The target is a bacterial Rieske domain-containing protein: MCVRFLFPNDTFEPATKFKVGYPADFAASNEGVVDKRYKTRGIWIVRTLDGFFVLSTVCTHLGCTPNWLETEKKFKCPCHGSGFYSSGINFEGPAPRPLERFKVSLAADGQLEIDKEKKYQQEKGQWNDPDSFLKMEYSV

The starting design is a 71-residue minibinder: DEEIYRKYYEYRDLEMYYAQKKVEAYDYYKENGEDPELYAVFEEYMEKQKYYYEREYYYYQKIIELRLAAQ

Modelled complex:
């Protein structure tokens, strides 16, 4: 029996820092296009005409996962009815604060890179941190 | 053009003020027995933040239109 089977430290750490593709892979709009492809990684990637921000999928009330309603252009949490704009700002229901942002940057290979260990809360003024928003003018 | 930027920053400052007041009211509600009257204060601040956010966003869109037209 290999001793390493008894010490799983090498296999247990979840990846919290990962690449999600190139900026050109993401559609943009004035109000922000919500990309749902990485929802299972706990994020939504939002692209505006000015750049990118990345939202946590964890509702700030009790930790349920809101759904993005494409036609209505809002998130709605199924647990207690909290509503959030595409910006992450809550406007309805018991959620006390906006969805959190994660750090987003360009990796050396030109891909977007997300670091979920770096979190930014609007109510603490942290959305002013340049790491919470990747500035990038949209181009076709 | 100057009026559009002025309105944007005015509403942005108010939206941020009520963003903080909303969370403070919620924390106070949670720390004080979850009194329904305190919950109503939280809801009032959320409605104020929403009011100013929607106006801030309207003027943000105008700013984007001006930038695109200047290209």
């Amino acid at each position: 029996m290999c001793v390493r089977f008894l010490f799983p430290n090498d296999t247990f750490e979840p990846a919290t820092k990962f690449k999600v593709g190139y900026p050109a892979d993401f559609a943009a709009s004035n109000e922000g296009v919500v990309d749902k492809r990485y929802k299972t990684r706990g994020i939504w990637i939002v692209r505006t005409l000015d750049g990118f921000f990345v939202l946590s999928t964890v509702c700030t009330h009790l930790g349920c996962t809101p759904n993005w309603l494409e036609t209505e252009k809002k998130f709605k949490c199924p647990c207690h009815g909290s509503g959030f704009y595409s910006s992450g700002i809550n406007f309805e229901g018991p959620a006390p604060r906006p969805l959190e942002r994660f750090k987003v940057s360009l990796a050396a290979d030109g891909q977007l890179e997300i670091d979920k260990e770096k979190k930014y809360q609007q109510e603490k003024g942290q959305w002013n941190d340049p790491d919470s928003f990747l500035k990038m003018e949209y181009s076709v | 053009d100057e009026e559009i930027y002025r309105k944007y920053y005015e509403y942005r400052d108010l939206e941020m003020y009520y963003a903080q007041k909303k969370v403070e009211a919620y924390d106070y509600y949670k720390e004080n027995g979850e009194d329904p009257e305190l919950y109503a204060v939280f809801e009032e601040y959320m409605e104020k933040q929403k009011y100013y956010y929607e106006r801030e966003y309207y003027y943000y869109q105008k700013i984007i239109e001006l930038r695109l037209a200047a290209q």

The site consists mostly of target loops. The binder's first helix lies against target N90, P96, R97, Q122, E123 and N128. Its second helix runs from target P96 across Y85, I89 and F91 to a polar patch around N30, E31 and D50. All structures here are computed, and every gain or loss in binding is a prediction rather than a measurement. Each trial alters the working design, the best one so far, and is compared with it.

Trial 1 makes the change K50F in the second helix, where the lysine rests against target F91. The complex is predicted to be greatly destabilized, and no reliable binding arrangement emerges. An aromatic neighbor does not guarantee room for another ring, and lysine's slim, flexible chain may fit where phenylalanine cannot.

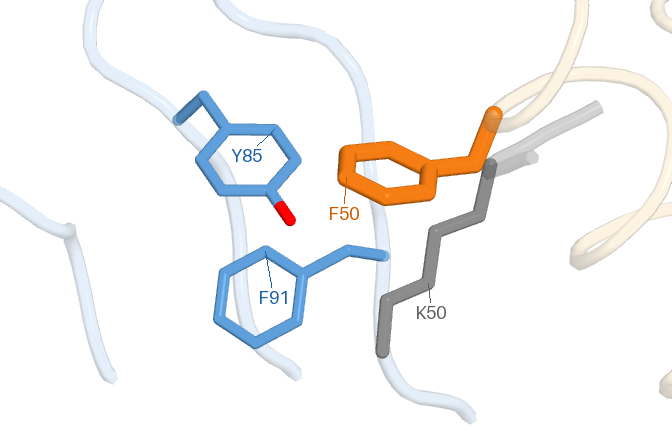
K50F beside target Y85 and F91, with the old side chain gray, the new one orange and target residues blue. Here and below, any dashes link polar atoms that lie close in one sampled model; the text follows the consensus of the predictions, so the two can differ.

Trial 2 combines K22M+F42L+I64F. Binder K22 hydrogen-bonds to target N90, while F42 and I64 lie against target P96 and N30, respectively. Together the changes are predicted to destabilize the complex severely, leaving the binder's placement uncertain. Losing a hydrogen bond and a ring against proline could both matter, but the effects cannot be separated.

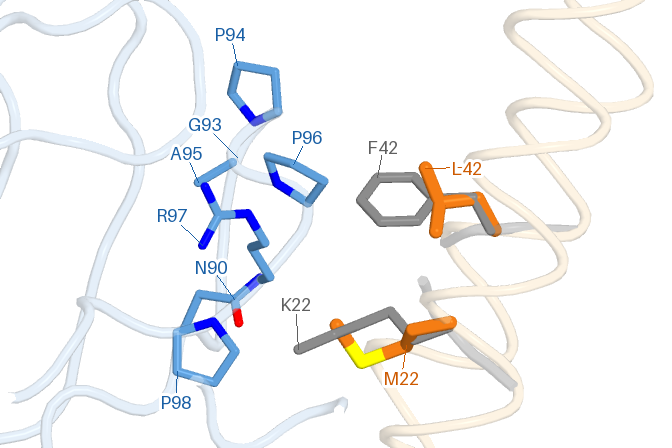
K22M and F42L, overlaid on the earlier pose, near target N90 and G93 through P98.

In trial 3, F42Y+M46F+R67L alters the phenylalanine on target P96, the methionine on target F91 and E92, and the arginine paired with target D50. A large destabilization is predicted, with no dependable picture of the new contacts. Added bulk may crowd the target loop, and leucine cannot replace a salt bridge.

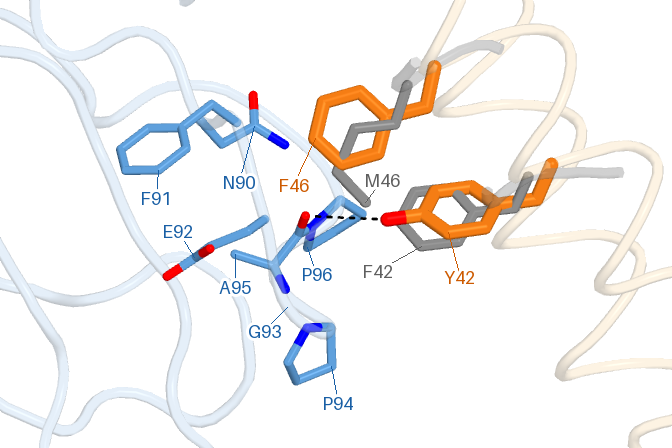
M46F and F42Y along the target stretch from N90 to P96.

Trial 4 tests A19S+K50Q. Binder A19 only grazes target Q122 and E123, and K50 leans on target F91. The pair is predicted to destabilize the complex strongly. The serine gains a hydrogen bond to target Q122, but the glutamine scarcely reaches target Y85 and F91, and binder E54 loses its hydrogen bond to Y85. The new bond may be too little to offset a looser fit on the aromatic patch.

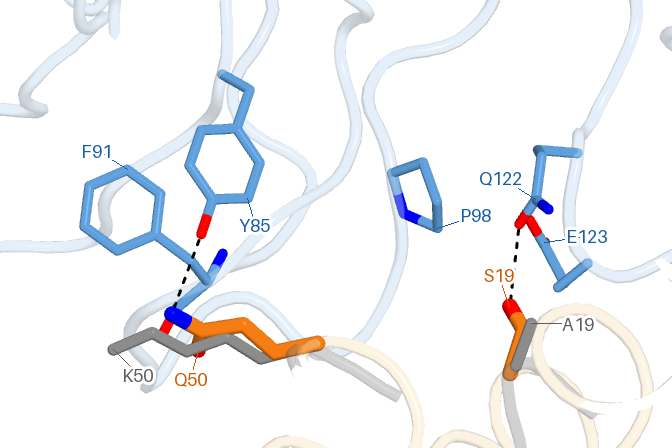
K50Q and A19S with target Y85, F91, Q122 and E123.

Trial 5 brings E15Y+Y39I+Y60D. Binder E15 and Y60 hydrogen-bond to target Q122 and D50, respectively, while Y39 brushes target G93 and P94. The prediction is a far less stable complex whose geometry is unresolved. An aspartate facing target D50 could be repelled, although the other changes may contribute.

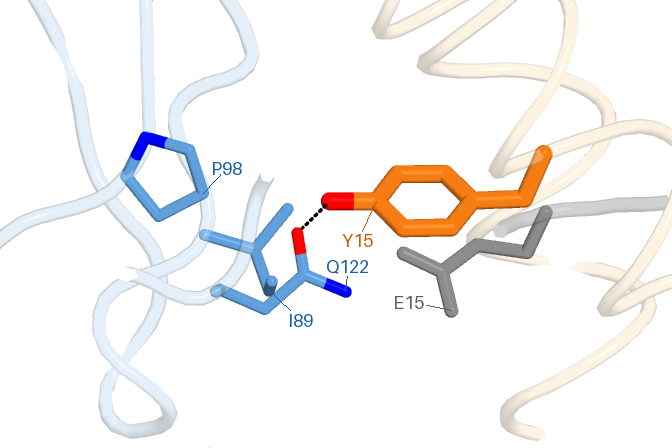
E15Y near target I89, P98 and Q122.

Trial 6 is Y26L, at a first-helix tyrosine that sits on target P96. This change alone is predicted to destabilize the complex greatly, and the binder cannot be placed with confidence. Aromatic rings stack well against proline, so leucine probably lacks the flat face this spot favors.

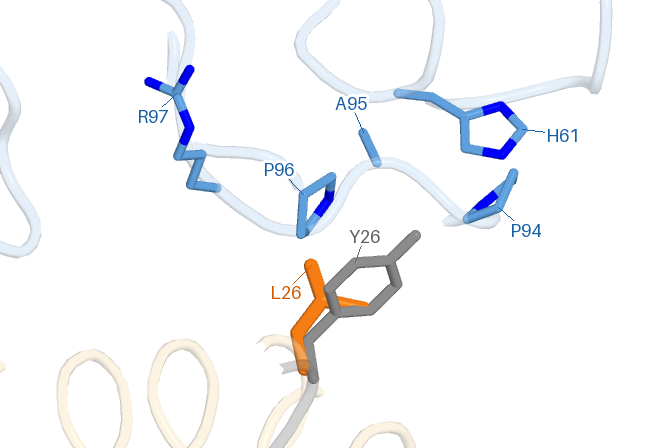
Y26L, overlaid on the earlier pose, with target H61 and P94 through R97.

Trial 7 pairs M16L+Y60K, replacing a methionine that touches target Q122 and the tyrosine bonded to target D50. These changes are predicted to stabilize the complex, and both enter the working design. Leucine keeps the Q122 contact, and lysine forms a salt bridge with D50. Binder Q20, Y53 and Y57 gain packing against target E123, S87 and N30, respectively, while binder E54 loses its bond to Y85 and R67 its bridge to D50. Charge pairing is a plausible reason for the gain, though neither change is tested alone.

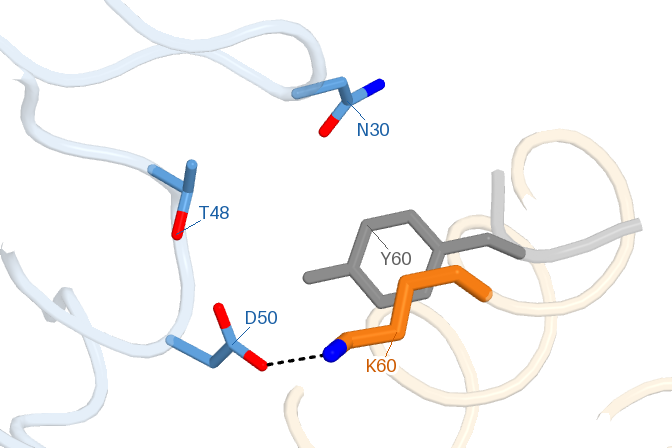
Y60K among target N30, T48 and D50.

Trial 8 makes Y57M, where the tyrosine lies against target N30 and E31 and hydrogen-bonds to the E31 backbone. The complex is predicted to be stabilized, so the methionine is carried forward. It retains only the N30 contact, while binder E54 regains its hydrogen bond to target Y85. A more flexible side chain may let its neighbors settle, which could be worth more than the bond it gives up.

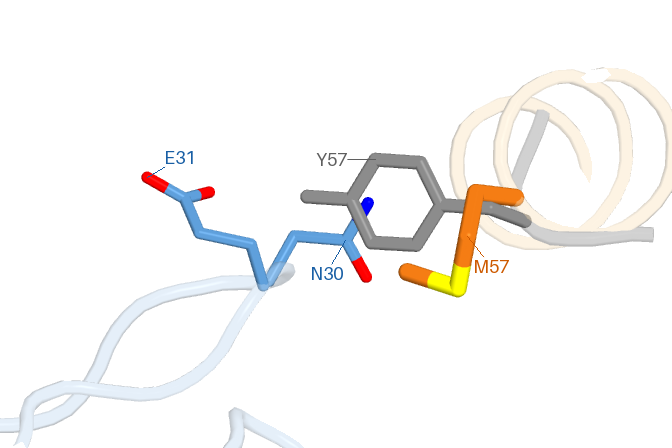
Y57M next to target N30 and E31.

Trial 9 introduces Q20R+K22Q+I64Y. Binder Q20 touches target E123, K22 hydrogen-bonds to target N90, and I64 contacts target N30 and L49. Stabilization is predicted, and all three join the working design. Binder Q22 keeps the N90 bond, adds one to the backbone of target P96 and nestles against that proline. Binder Y64 rests on L49, while R20 hardly meets E123. Elsewhere, binder E15 gains contact with target I89 and L16 with target E123 and G125, though binder Q49 loses its bond to target Q122. Glutamine's amide, able to donate and accept hydrogen bonds, may suit this loop, but the credit belongs to the set.

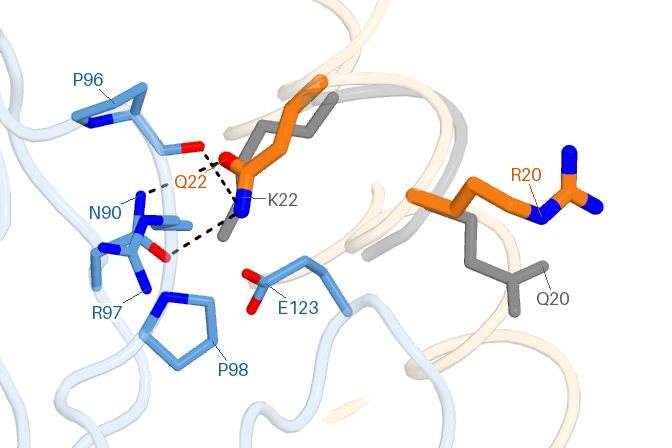
K22Q and Q20R with target N90, P96 and E123.

Trial 10 applies E15Y+Q22L+K50N. Binder E15 touches target I89 and bonds to target Q122, binder Q22 links target N90 and P96, and K50 now lies on target Y85 and F91. The combination is predicted to destabilize the complex sharply. Tyrosine keeps only the I89 contact, leucine makes neither of glutamine's hydrogen bonds, and binder L16 and A19 lose their packing on target E123. New bonds from the asparagine to the F91 backbone and from binder Y26 to target H61 apparently fail to compensate.

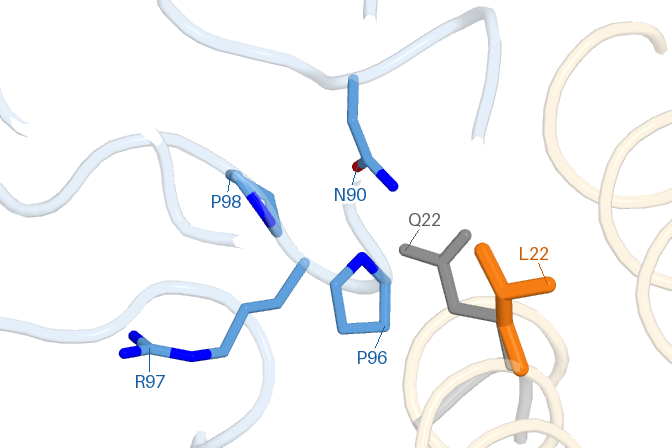
Q22L beside target N90, P96, R97 and P98.

In trial 11, E15K+V23M changes that same glutamate and a valine lying against target R97 and E123. Predicted stability is essentially unchanged, and the working design stays as it is. Lysine still touches target I89 but lacks the Q122 bond. Methionine adds target P96 to the valine's contacts, and binder M57 reaches target E31. Either both positions tolerate these residues or a gain cancels a loss.

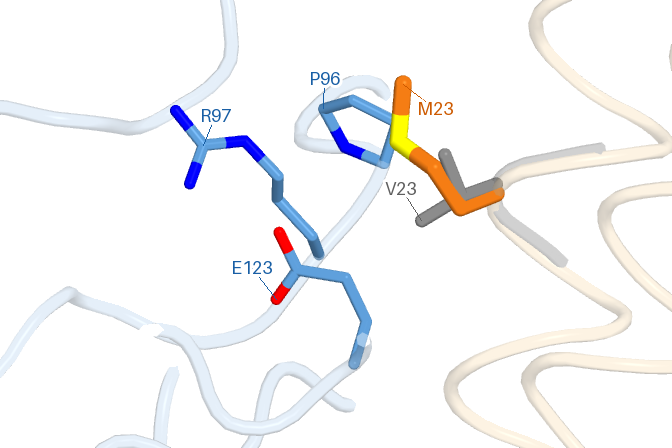
V23M with target P96, R97 and E123.

Trial 12 is R20N, at an arginine that only skims target E123. A much less stable complex is predicted, without a trustworthy bound structure. So light a contact does not explain the result, although longer-range attraction to the glutamate might play a part.

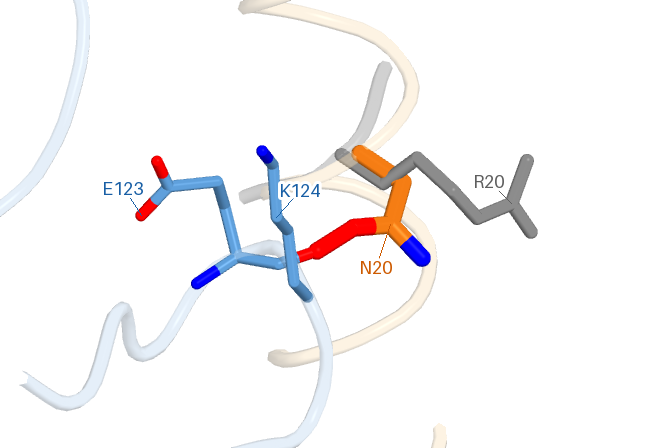
R20N near target E123 and K124.

Trial 13 makes K50E+E54D, at the lysine covering target Y85 and F91 and the glutamate bonded to Y85. It is predicted to destabilize the complex heavily, and where the binder sits becomes unclear. Aspartate may be too short to reach Y85, while glutamate offers the rings less hydrocarbon than lysine, and the opposite charge.

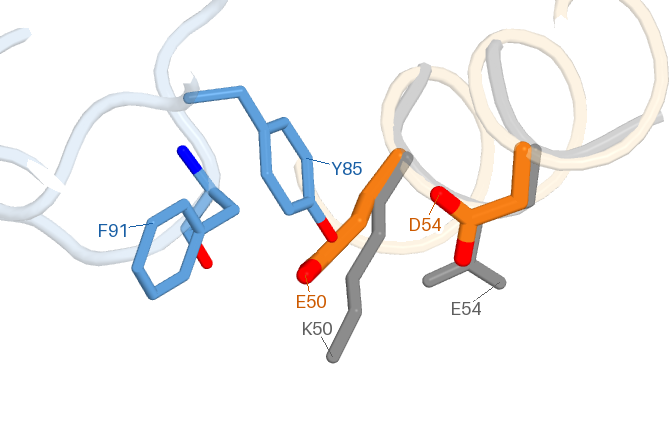
K50E and E54D, overlaid on the earlier pose, with target Y85 and F91.

Trial 14 tests K60S+Y64D. In the working design, K60 now hydrogen-bonds to the backbone of target N30, and Y64 covers target L49. The predicted destabilization is large. The binder shifts, both new residues bond to N30, and the L49 contact disappears. Other links form, including a salt bridge from binder D27 to target R97, but binder E15 and L16 let go of target Q122. Short polar side chains may draw this end into a position that suits the first helix poorly.

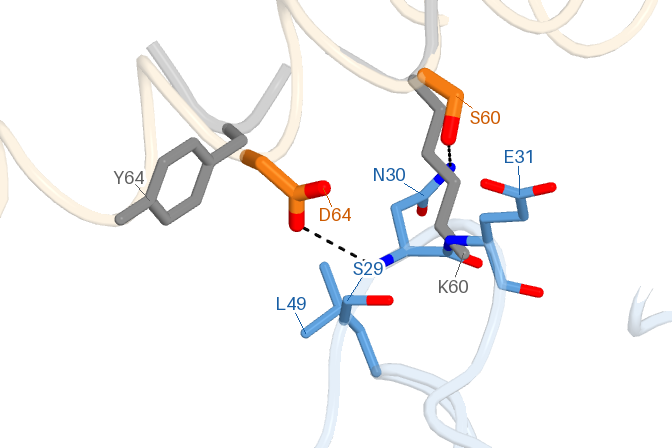
K60S and Y64D, with the old binder overlaid on the new pose, near target S29, N30, E31 and L49.

Trial 15 combines L16Y+Q22M+K60R. The leucine fits against target Q122, E123 and G125, the glutamine bonds to target N90 and P96, and the lysine to target N30. These changes are predicted to destabilize the complex greatly. Arginine bonds to N30 and forms a salt bridge with target D50, but the tyrosine and methionine make only glancing contacts, and binder E15 and Q49 lose bonds to target Q122 and N90, respectively. Those losses probably outweigh the new charge pair.

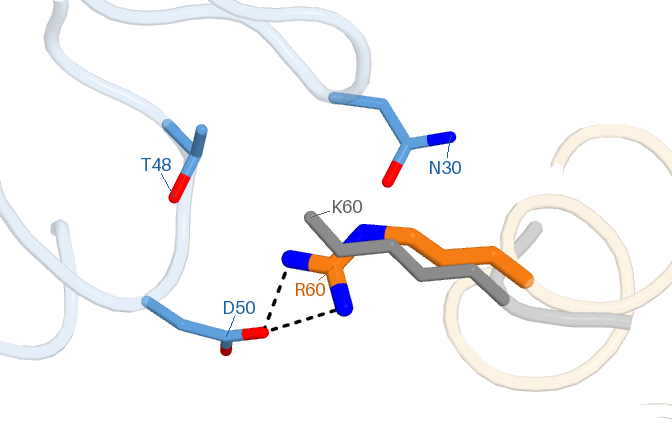
K60R among target N30, T48 and D50.

In trial 16, Q22N+V23G replaces the glutamine spanning target N90 and P96 and the valine on target R97 and E123. The complex is predicted to lose much of its stability. Asparagine holds N90 but misses P96, and the glycine backbone bonds to R97. Binder D27 also pairs with R97, while E15 loses its bond to target Q122. Shorter reach is a likely cost, and glycine may weaken the helix as well.

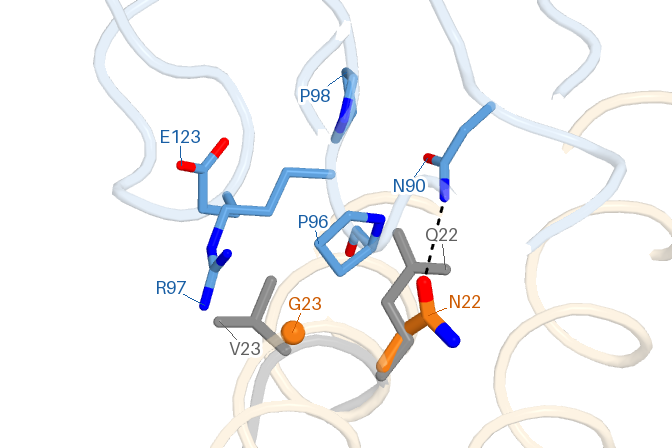
Q22N and V23G with target N90, P96, R97 and E123.

Trial 17 makes K50R+Y53F. The lysine lies on target Y85 and F91, and the tyrosine contacts target Y85, S87 and I89, hydrogen-bonding to S87. Strong destabilization is predicted. Both replacements preserve the packing, and arginine even bonds to Y85, but the S87 bond is gone, as is the bond from binder K60 to target N30. The tyrosine hydroxyl may be important, though arginine's larger head could share the blame.

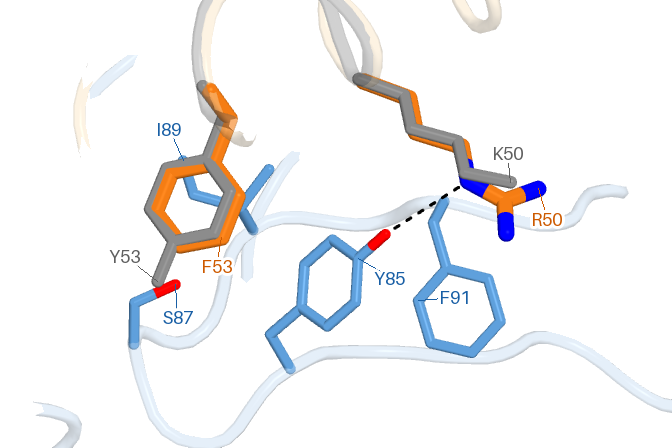
Y53F and K50R with target Y85, S87, I89 and F91.

The best design overall comes from trial 9 and carries M16L+Q20R+K22Q+Y57M+Y60K+I64Y. It is predicted to form a far more stable complex than the starting design, with a confidently modelled interface.

Its sequence is: DEEIYRKYYEYRDLELYYARKQVEAYDYYKENGEDPELYAVFEEYMEKQKYYYEREMYYKQKIYELRLAAQ

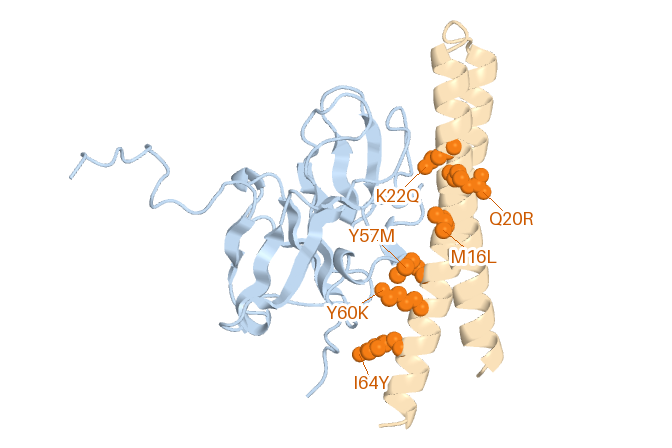
The whole final complex, with the target pale blue, the binder pale orange and side chains that differ from the start as orange spheres.

Against this target, the predictions favor a binder that surrounds target P96 with aromatic rings at positions 26 and 42 and a glutamine at 22, long enough to bond to both target N90 and the P96 backbone. Along the first helix, they favor L16, A19 and V23 against target Q122 and E123, and arginine over asparagine at 20. The target patch from Y85 to F91 is served by binder M46, Q49, K50, Y53 and E54, which mix packing with hydrogen bonds. Farther along, the preferred set is methionine at 57, lysine at 60 by target N30, tyrosine at 64 on target L49, and arginine at 67 paired with target D50 and E137.

The clearest changes to avoid, each predicted to be very costly alone, are K50F, Y26L and R20N. Combined changes also argue, less directly, against other replacements of binder K50, hydrophobic or shorter residues at 22, acidic residues at 60 or 64, and removing the hydroxyl of binder Y53.